Engineer: The target is hydrogenase formation protein HupJ from Nitrobacteraceae.

Target sequence: MTGGAPAPEADAVAWGELLAEGYREIGDRAMRDLPIYNDALGVEAVGFRRFNGSFVGIMVTPWFMNVVMPTSAMRERSGTSLRFRFPAGDIEFSVSEIGQMGRIASCSLFSPMFEFADMAAARATAEAALAELMLPEDSEEAARRREPATTPIDRRNFLRGALTERRE

Starting nanobody, numbered sequentially rather than by an antibody scheme: EVQLVESGGGQVETGGSLRLSCQASGSTSSIFVNAWFRQRPGKEREFVATIDYLGDSITYGSSVKGRFTISRDNAKSTVYLQMNSLKPEDTAVYYCYAGTYSGKSWGQGTQVTVSS

Predicted starting complex, target first:
């Protein structure tokens, strides 16, 4: 439980880098041998910032792209997930505890990552997804994106992998 | 530190179904990914399916996509592989895999035999 003032932005970036290093170790120890590992990619923390008294950012790895937040919530035995309110709407997260990285709430955007040819493409998609998450549902920008020719899909579906429909 | 025990293998006719289970014990909180692999006689072990600990990230090998389903029950520390529409080429020893912070763990394997 956090009851103090929001952490400085540097703390959010530092937390993202701590997670990225942890995922690099996981990659080296367990994931590199699985065929879902995209060798063109590495691990990168993207856009970590303060949000509602906590942190949020996107973790890009060779095998997933997830929205991540720290959490004190215990992992539910019944499979119940957490919901967090974002400007774009309520987003469902699952809780994990990974070694010394602590408890992490995660929402999947992509798995596997083979549609990304390089980190630049993955990073650009992560940045776009984060911008979508922070765009209020009722804004003029969100309304333009829901026009029938381009985006009839629920915005949460966009965050869960609908980005392939927005190719350049 | 993580021990994996597969069960549910056996013989089944072409077109049939089987459900494999993989029960984990020991330091199960350290598991961040589970997978199934299989090995046909004389062949190298091949990937079948993977699921991360969150259940959000699921991927299948091309030869089983649409027919097999991986799932997990966190309360029981168990991962499942539901195999439908089985074919003779699915005959193999199926191995459970767990990726942990300290490395990899493999189960002993369970035989699946699909008869014509």
């Amino acid at each position: 439980m956090t009851g103090g003032a929001p952490a400085p932005e540097a703390d959010a970036v530092a937390w993202g880098e701590l997670l990225a290093e942890g995922y690099r170790e996981i990659g080296d120890r367990a994931m590199r041998d699985l065929p879902i590992y995209n060798d063109a990619l590495g691990v990168e923390a993207v856009g970590f910032r303060r949000f509602n008294g906590s942190f949020v950012g996107i973790m890009v790895t060779p095998w997933f792209m997830n929205v991540v937040m720290p959490t004190s919530a215990m992992r539910e035995r019944s499979g119940t997930s957490l919901r967090f309110r974002f400007p774009a709407g309520d987003i469902e997260f699952s809780v994990s505890e990974i070694g010394q990285m602590g408890r992490i709430a995660s929402c999947s955007l992509f798995s596997p990552m083979f549609e990304f040819a390089d980190m630049a493409a993955a990073r650009a998609t992560a940045e776009a997804a984060l911008a979508e998450l922070m765009l209020p549902e009722d804004s003029e920008e969100a309304a333009r994106r829901r026009e029938p020719a381009t985006t009839p899909i629920d915005r949460r579906n966009f965050l869960r992998g609908a980005l392939t429909e927005r190719r350049e | 530190e993580v021990q994996l025990v597969e069960s549910g293998g056996g013989q089944v006719e072409t077109g049939g179904s089987l459900r494999l289970s993989c029960q984990a014990s020991g330091s199960t909180s350290s598991i961040f990914v589970n997978a199934w692999f299989r090995q046909r006689p004389g062949k190298e072990r091949e990937f079948v399916a993977t699921i991360d600990y969150l259940g959000d990230s699921i991927t299948y090998g091309s030869s089983v996509k649409g027919r097999f389903t991986i799932s997990r029950d966190n309360a029981k520390s168990t991962v499942y592989l539901q195999m439908n529409s089985l074919k003779p080429e699915d005959t193999a020893v199926y191995y459970c895999y767990a990726g942990t912070y300290s490395g990899k763990s493999w189960g002993q394997g369970t035989q699946v035999t699909v008869s014509s």

Analyst: All structures and effects on binding here are computed from a model's assessment of the interface, not measured.

Engineer: The first design is D56N/K104A. The binder's Asp56, in CDR2, grazes the target's Ser94, Ser106 and Ser108, and its Lys104, in CDR3, forms a salt bridge with target Asp33. Is binding tighter, looser or the same?

Analyst: Looser, by prediction, with no reliable pose. Alanine may give up the salt bridge without offering anything in return, though neither change is isolated. The starting design remains the reference.

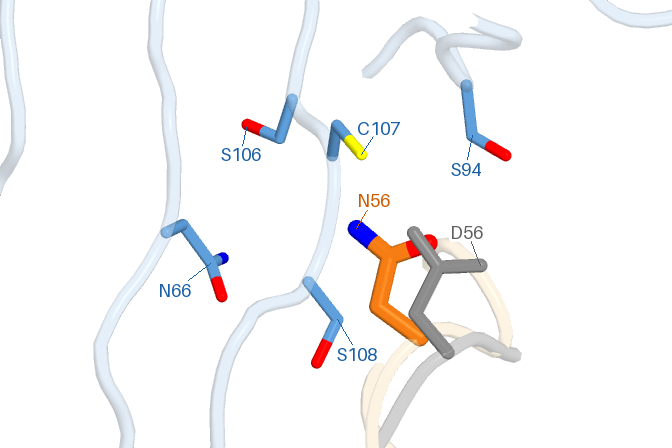
D56N is laid onto the reference pose near target Ser94, Ser106 and Ser108, with the old side chain gray, the new one orange and target residues blue. Each close-up shows one of several predicted models, with close polar atoms joined by dashes; some don't hold up in repeat predictions, and the text doesn't count them.

Engineer: D56N/S57R pairs the same asparagine with a change at neighboring Ser57, which hydrogen-bonds to target Ser111. What is the effect on affinity?

Analyst: No discernible effect is predicted, so the reference stays. Asn56 has no lasting contact, while Arg57 rests against target Phe64 and Ser111. That packing may offset the lost hydrogen bond.

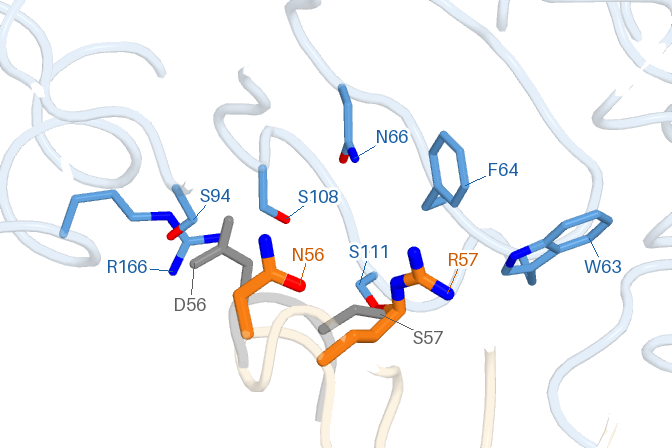
S57R and D56N are shown with target Phe64, Ser94 and Ser111.

Engineer: V33F/D56K enlarges CDR1's Val33, which lies against target Met31, and reverses the charge of the lightly engaged Asp56. Does it weaken binding?

Analyst: Yes, it is predicted to, and the binder has no dependable placement. Phenylalanine may be too large beside Met31, or lysine may suit the serine patch poorly.

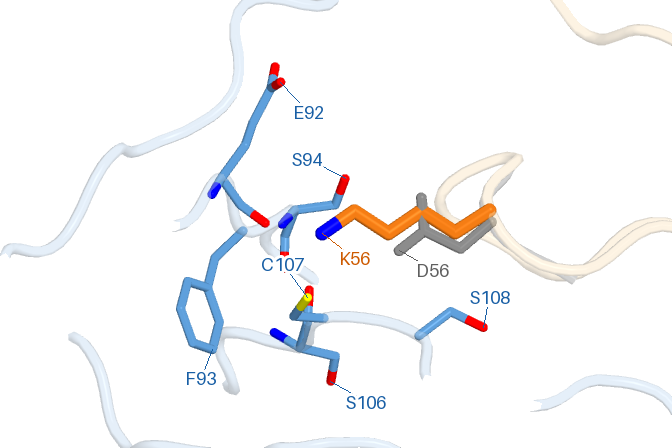
D56K is overlaid on the reference pose beside target Glu92, Ser94 and Ser108.

Engineer: In CDR2, Thr59 touches target Ile36. In CDR3, Tyr97 contacts target Leu34 and hydrogen-bonds to the Ala30 backbone, while Tyr101 hydrogen-bonds to target Glu25 and, through its backbone, Arg29. What is the verdict on T59W/Y97M/Y101R?

Analyst: Much tighter in the prediction, and this becomes the reference. Trp59 spreads across target Pro35, Ile36, Pro112 and Phe114. Arg101 forms a salt bridge with Glu25, keeps the Arg29 bond and touches target Gly22, Ile26 and Met101. Met97 retains only the Leu34 contact. A broad ring on a hydrophobic patch and a charge pair at the helix plausibly explain the gain, but their shares are unknown.

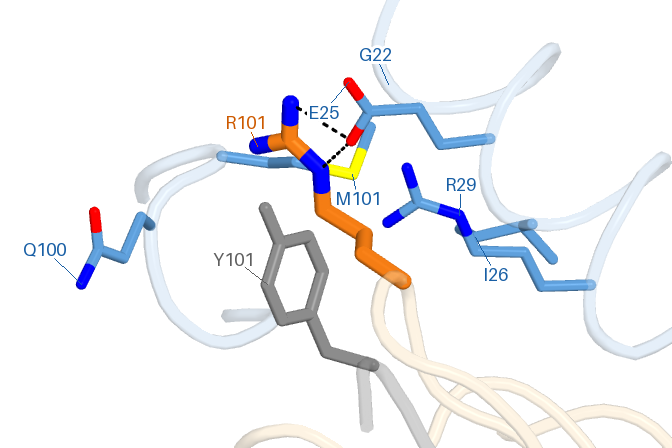
Y101R appears with target Gly22, Glu25, Ile26 and Arg29.

Engineer: CDR1's Ser30 skims target Ile98 and Gly99, and CDR3's Thr100 skims target Ile26, Arg29 and Ala30. How does S30V/T100H affect affinity?

Analyst: Predicted affinity decreases. Val30 settles against target Gly99, and His100 only brushes Ala30. These small contact differences don't explain the decline.

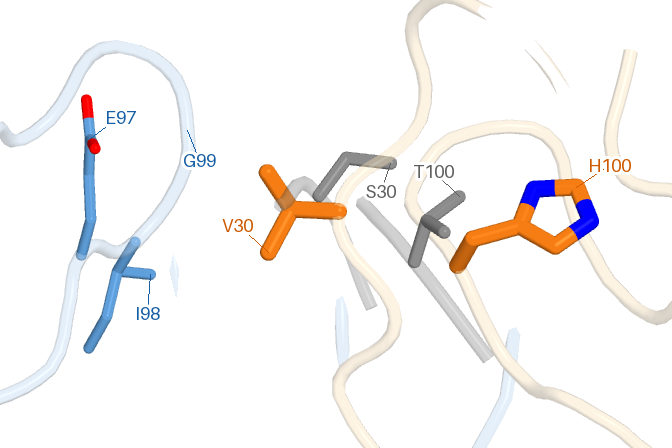
S30V and T100H are shown with target Glu97, Ile98 and Gly99.

Engineer: T50M/L54S/W59M is all in CDR2. Thr50 touches target Ile36, Leu54 grazes target Asn66 and nearby serines, and Trp59 covers the hydrophobic patch. Does this weaken binding?

Analyst: No, modelled binding looks unaffected, and the reference holds. Met50 keeps the Ile36 contact, Ser54 has no stable partner, and Met59 reaches target Pro35, Ile36 and Phe114. Another sizeable nonpolar side chain can apparently stand in for tryptophan.

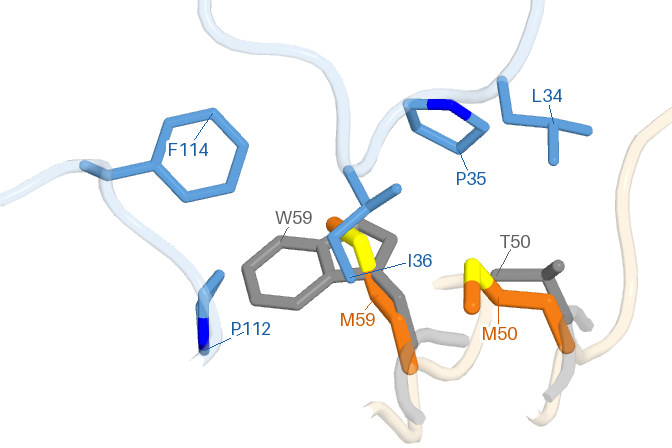
W59M and T50M appear with target Pro35, Ile36, Pro112 and Phe114.

Engineer: The binder's Asp56 now lies against target Ser108 and bonds through its backbone to Ser111, while Met97 touches target Leu34. Is D56E/M97Y tighter, looser or the same?

Analyst: Tighter, as computed, making it the new reference. Glu56 hydrogen-bonds to target Ser94, and the restored Tyr97 to target Asp33 and the Ala30 backbone. Glutamate's extra reach and tyrosine's hydroxyl may both help satisfy polar partners.

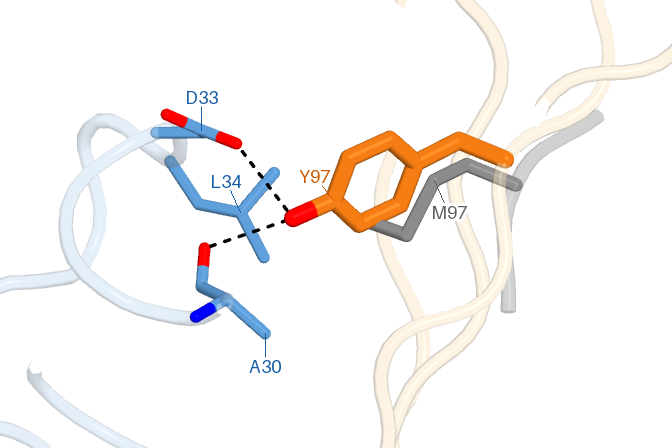
M97Y is shown beside target Ala30, Asp33 and Leu34.

Engineer: Evaluate L54Y/S57N. In this reference, Leu54 contacts target Ser96, and Ser57 hydrogen-bonds to target Ser111.

Analyst: Predicted affinity falls sharply. Both new residues keep those contacts, but in CDR1, Ser29 loses a backbone bond to target Gly99, and Phe32 loses target Tyr23 and Trp63. Extra bulk in CDR2 may disturb how the neighboring loop sits.

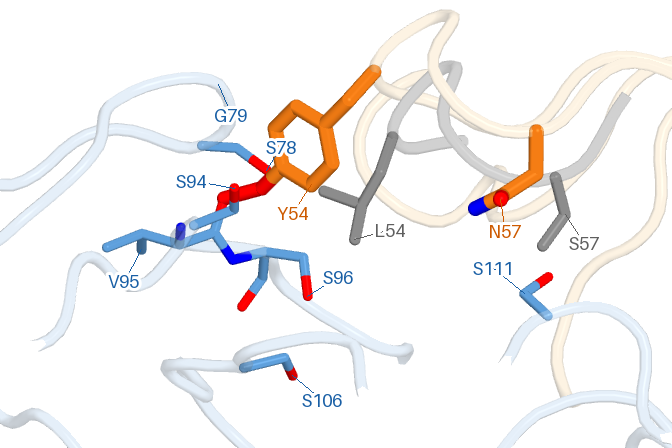
L54Y and S57N appear with target Ser94, Ser96 and Ser111.

Engineer: Y97H/R101F/K104R alters CDR3, where Tyr97 bonds to target Ala30 and Asp33, Arg101 pairs with target Glu25, and Lys104 pairs with Asp33. Is binding weakened?

Analyst: Yes, greatly, in the model. Arg104 preserves its salt bridge, but His97 merely brushes target Leu34. Phe101 keeps the backbone bond to Arg29 and meets target Gly99, with no charge to offer Glu25. The binder's Phe32 and Phe47 also lose contacts. The missing polar links at 97 and 101 are likely contributors.

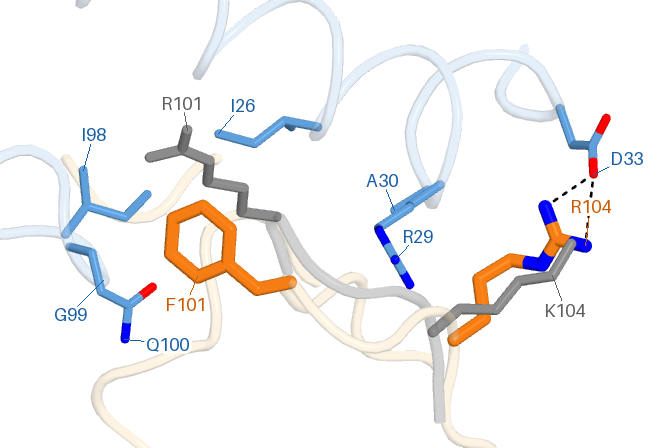
R101F and K104R are shown with target Arg29, Asp33 and Gly99.

Engineer: CDR2's Gly55 has no regular partner, Trp59 covers target Ile36, Pro112 and Phe114, and Arg101 holds target Glu25. What is your verdict on G55V/W59T/R101Y?

Analyst: Far looser, by prediction, and the pose shifts. Val55 meets target Phe64 and Ser111, but Thr59 reaches only Ile36, and Tyr101 lies against target Gly99 and Gln100. Giving up both the broad packing and the salt bridge probably hurts, though valine may contribute.

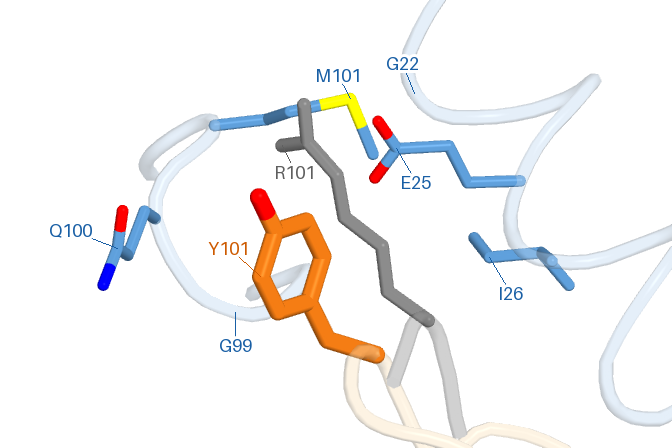
R101Y appears with target Glu25, Gly99 and Gln100.

Engineer: E56G/G99K replaces Glu56, which bonds to target Ser94, and the binder's own Gly99, in CDR3, which grazes target Ala30. What happens to affinity?

Analyst: Computed affinity drops steeply, and no convincing pose emerges. Glycine cannot make the side-chain bond to Ser94, and lysine may not fit where the binder had no side chain.

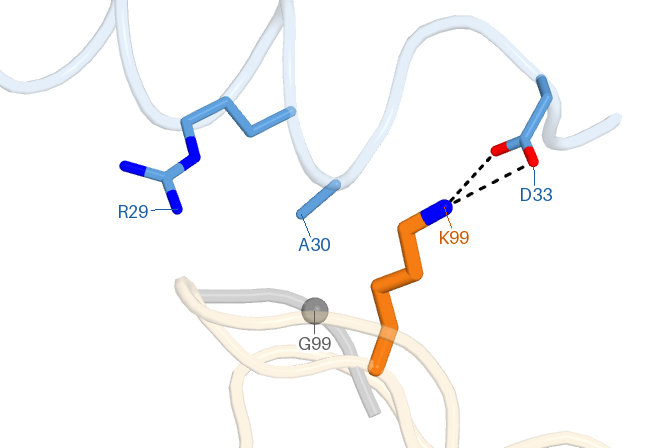
G99K is shown near target Arg29, Ala30 and Asp33.

Engineer: The binder's Phe32 nestles among target Tyr23, Ile26, Met31, Trp63 and Ile98. CDR2's Tyr53 bonds to target Ser96 and touches Ile98, and binder Gly99 skims target Ala30. Does F32Y/Y53W/G99D weaken binding?

Analyst: Yes, a large loss is predicted, without a trustworthy pose to explain it. A hydroxyl in a mostly nonpolar pocket, a larger ring at 53 or a charge at 99 could each interfere.

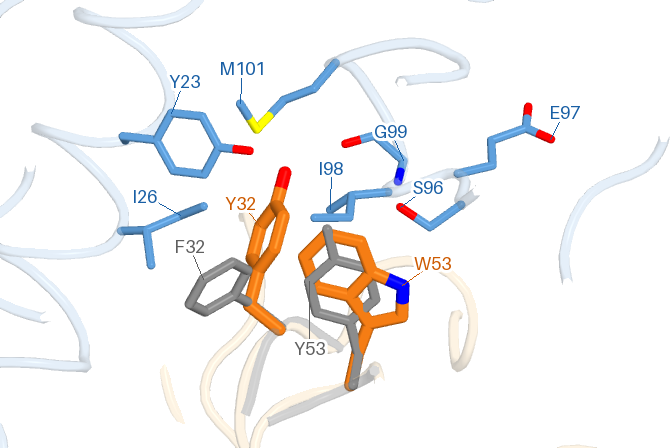
F32Y and Y53W are laid onto the reference pose near target Tyr23, Ile26, Ser96 and Ile98.

Engineer: G99M/R101K changes the binder's glycine beside target Ala30 and its arginine paired with target Glu25. Tighter, looser or the same?

Analyst: Much looser is the prediction, with no settled placement. Keeping the positive charge is not enough in this combination. Methionine may crowd the loop, or lysine may fail to reproduce arginine's hydrogen bonding.

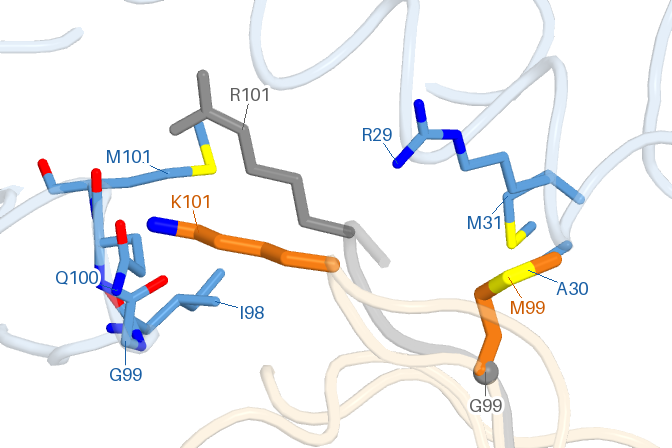
R101K and G99M are overlaid on the reference pose with target Arg29, Ala30 and Gln100.

Engineer: Evaluate T50I/Y53D. The binder's Thr50 now just brushes target Leu34, while Tyr53 engages target Ser96 and Ile98.

Analyst: Expected affinity decreases greatly, and the pose is uncertain. Aspartate may put an unwelcome charge where a ring covered Ile98, though isoleucine's part can't be separated.

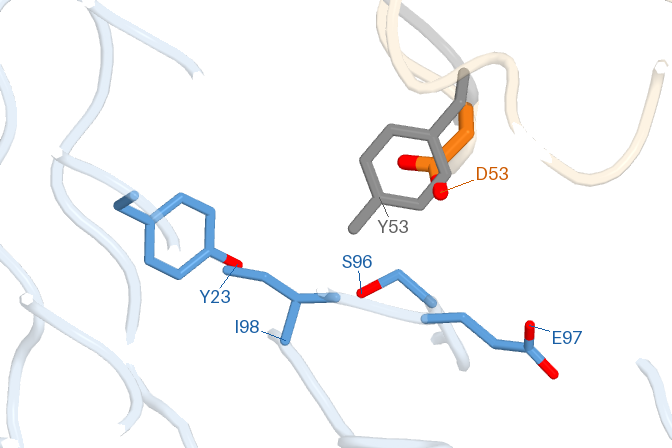
Y53D appears with target Ser96, Glu97 and Ile98.

Engineer: Y97A/R101F replaces the tyrosine bonded to target Ala30 and Asp33 and the arginine paired with target Glu25. Does binding suffer?

Analyst: Yes, severely, according to the prediction, which finds no reliable pose. Neither new side chain can make those polar interactions, so CDR3 probably loses its hold around the helix.

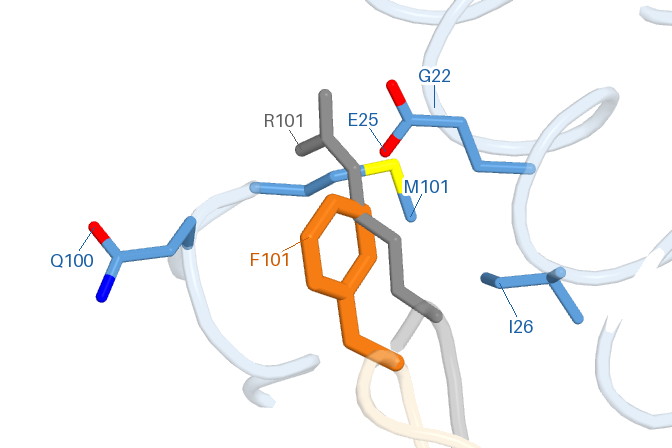
R101F is shown with target Gly22, Glu25 and Ile26.

Engineer: F32V/K104T shrinks Phe32, in the target pocket around Tyr23, Ile26 and Trp63, and Lys104, salt-bridged to target Asp33. What is the verdict?

Analyst: Tighter, as modelled, and it becomes the reference. Val32 touches only Ile26, and Thr104 rests on target Ala30. In CDR2, Asp52 gains contact with target Ile36 and a hydrogen bond to Trp63, and Leu54 reaches Tyr23, although binder Ser29 and Tyr53 lose hydrogen bonds. The smaller valine may let CDR2 settle where the ring was, but neither change is tested alone.

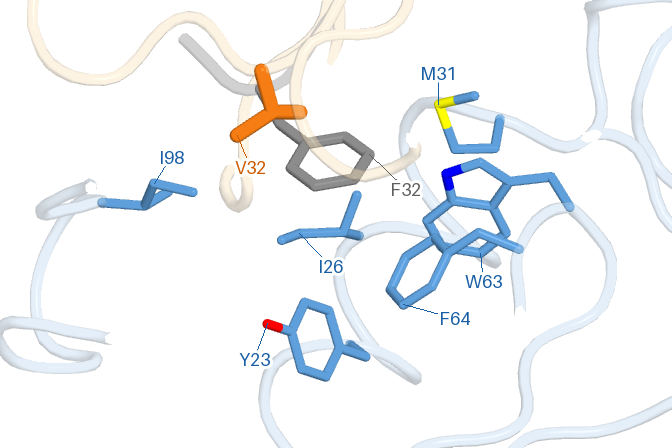
F32V appears among target Tyr23, Ile26, Met31 and Trp63.

Engineer: CDR1's Ala35 grazes target Leu34, Gly55 now bonds through its backbone to target Ser108, and Tyr97 engages target Ala30 and Leu34. How does A35L/G55P/Y97L affect affinity?

Analyst: Predicted affinity decreases sharply, leaving no dependable pose. Proline restricts the backbone and lacks an amide hydrogen, so it could break the Ser108 bond. Crowding at 35 and the missing hydroxyl at 97 are also plausible causes.

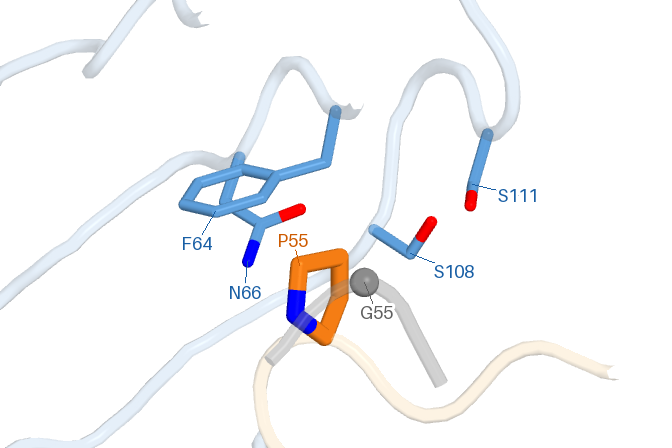
G55P is laid onto the reference pose near target Phe64, Asn66 and Ser108.

Engineer: S57R/R101Y changes the serine bonded to target Ser111 and the arginine against target Glu25 and Ile26. Does it weaken binding?

Analyst: Yes, by a wide predicted margin, with no clear pose. Arg57 was tolerated in an earlier background, so suspicion falls mainly on losing the Glu25 salt bridge.

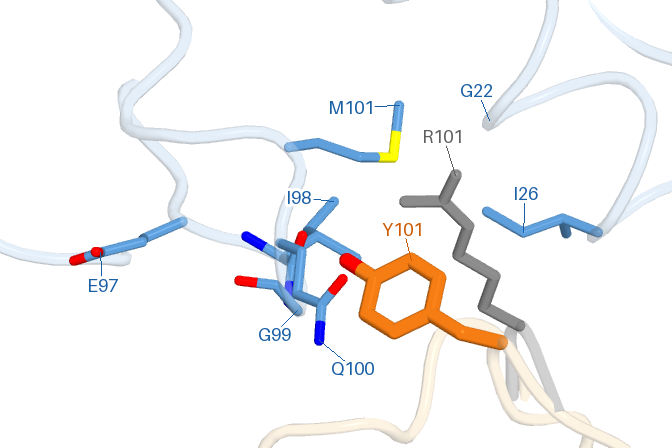
R101Y is overlaid on the reference pose with target Gly22, Ile26 and Gln100.

Engineer: Which design comes out best overall?

Analyst: The one carrying F32V/D56E/T59W/Y101R/K104T. It is predicted to bind far better than the start, with a confidently modelled interface.

Its sequence: EVQLVESGGGQVETGGSLRLSCQASGSTSSIVVNAWFRQRPGKEREFVATIDYLGESIWYGSSVKGRFTISRDNAKSTVYLQMNSLKPEDTAVYYCYAGTRSGTSWGQGTQVTVSS

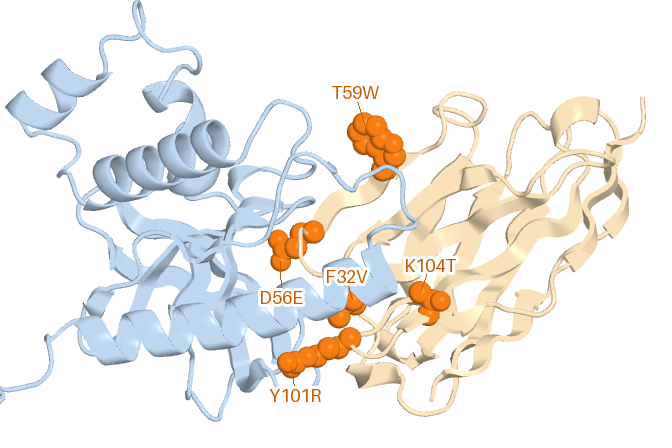
The whole final complex shows the target in pale blue and the binder in pale orange, with side chains that differ from the start as orange spheres.

Engineer: What does this target want from a binder?

Analyst: The predictions favor a CDR3 with arginine at 101 to pair with target Glu25 and tyrosine at 97 to bond to the target's Ala30 backbone. They favor a large nonpolar residue, tryptophan or perhaps methionine, at binder position 59 over target Pro35 and Ile36. The binder's Val33, Phe37 and Phe47 cover the adjoining stretch from target Met31 to Pro35.

In CDR2, the favored arrangement has Leu54 against target Tyr23, Ile26, Phe64 and Ile98, with Asp52, Gly55, Glu56 and Ser57 hydrogen-bonding to target Trp63, Ser108, Ser94 and Ser111 respectively. Valine at 32 and threonine at 104 are favored together, so neither the ring at 32 nor the Asp33 salt bridge appears essential.

The predictions argue against replacing the binder's Arg101, even with lysine, giving its Gly55 or Gly99 a side chain, or swapping its Tyr53 for tryptophan or aspartate. Each of those warnings rests on designs with several changes, so the blame on any one position remains an inference.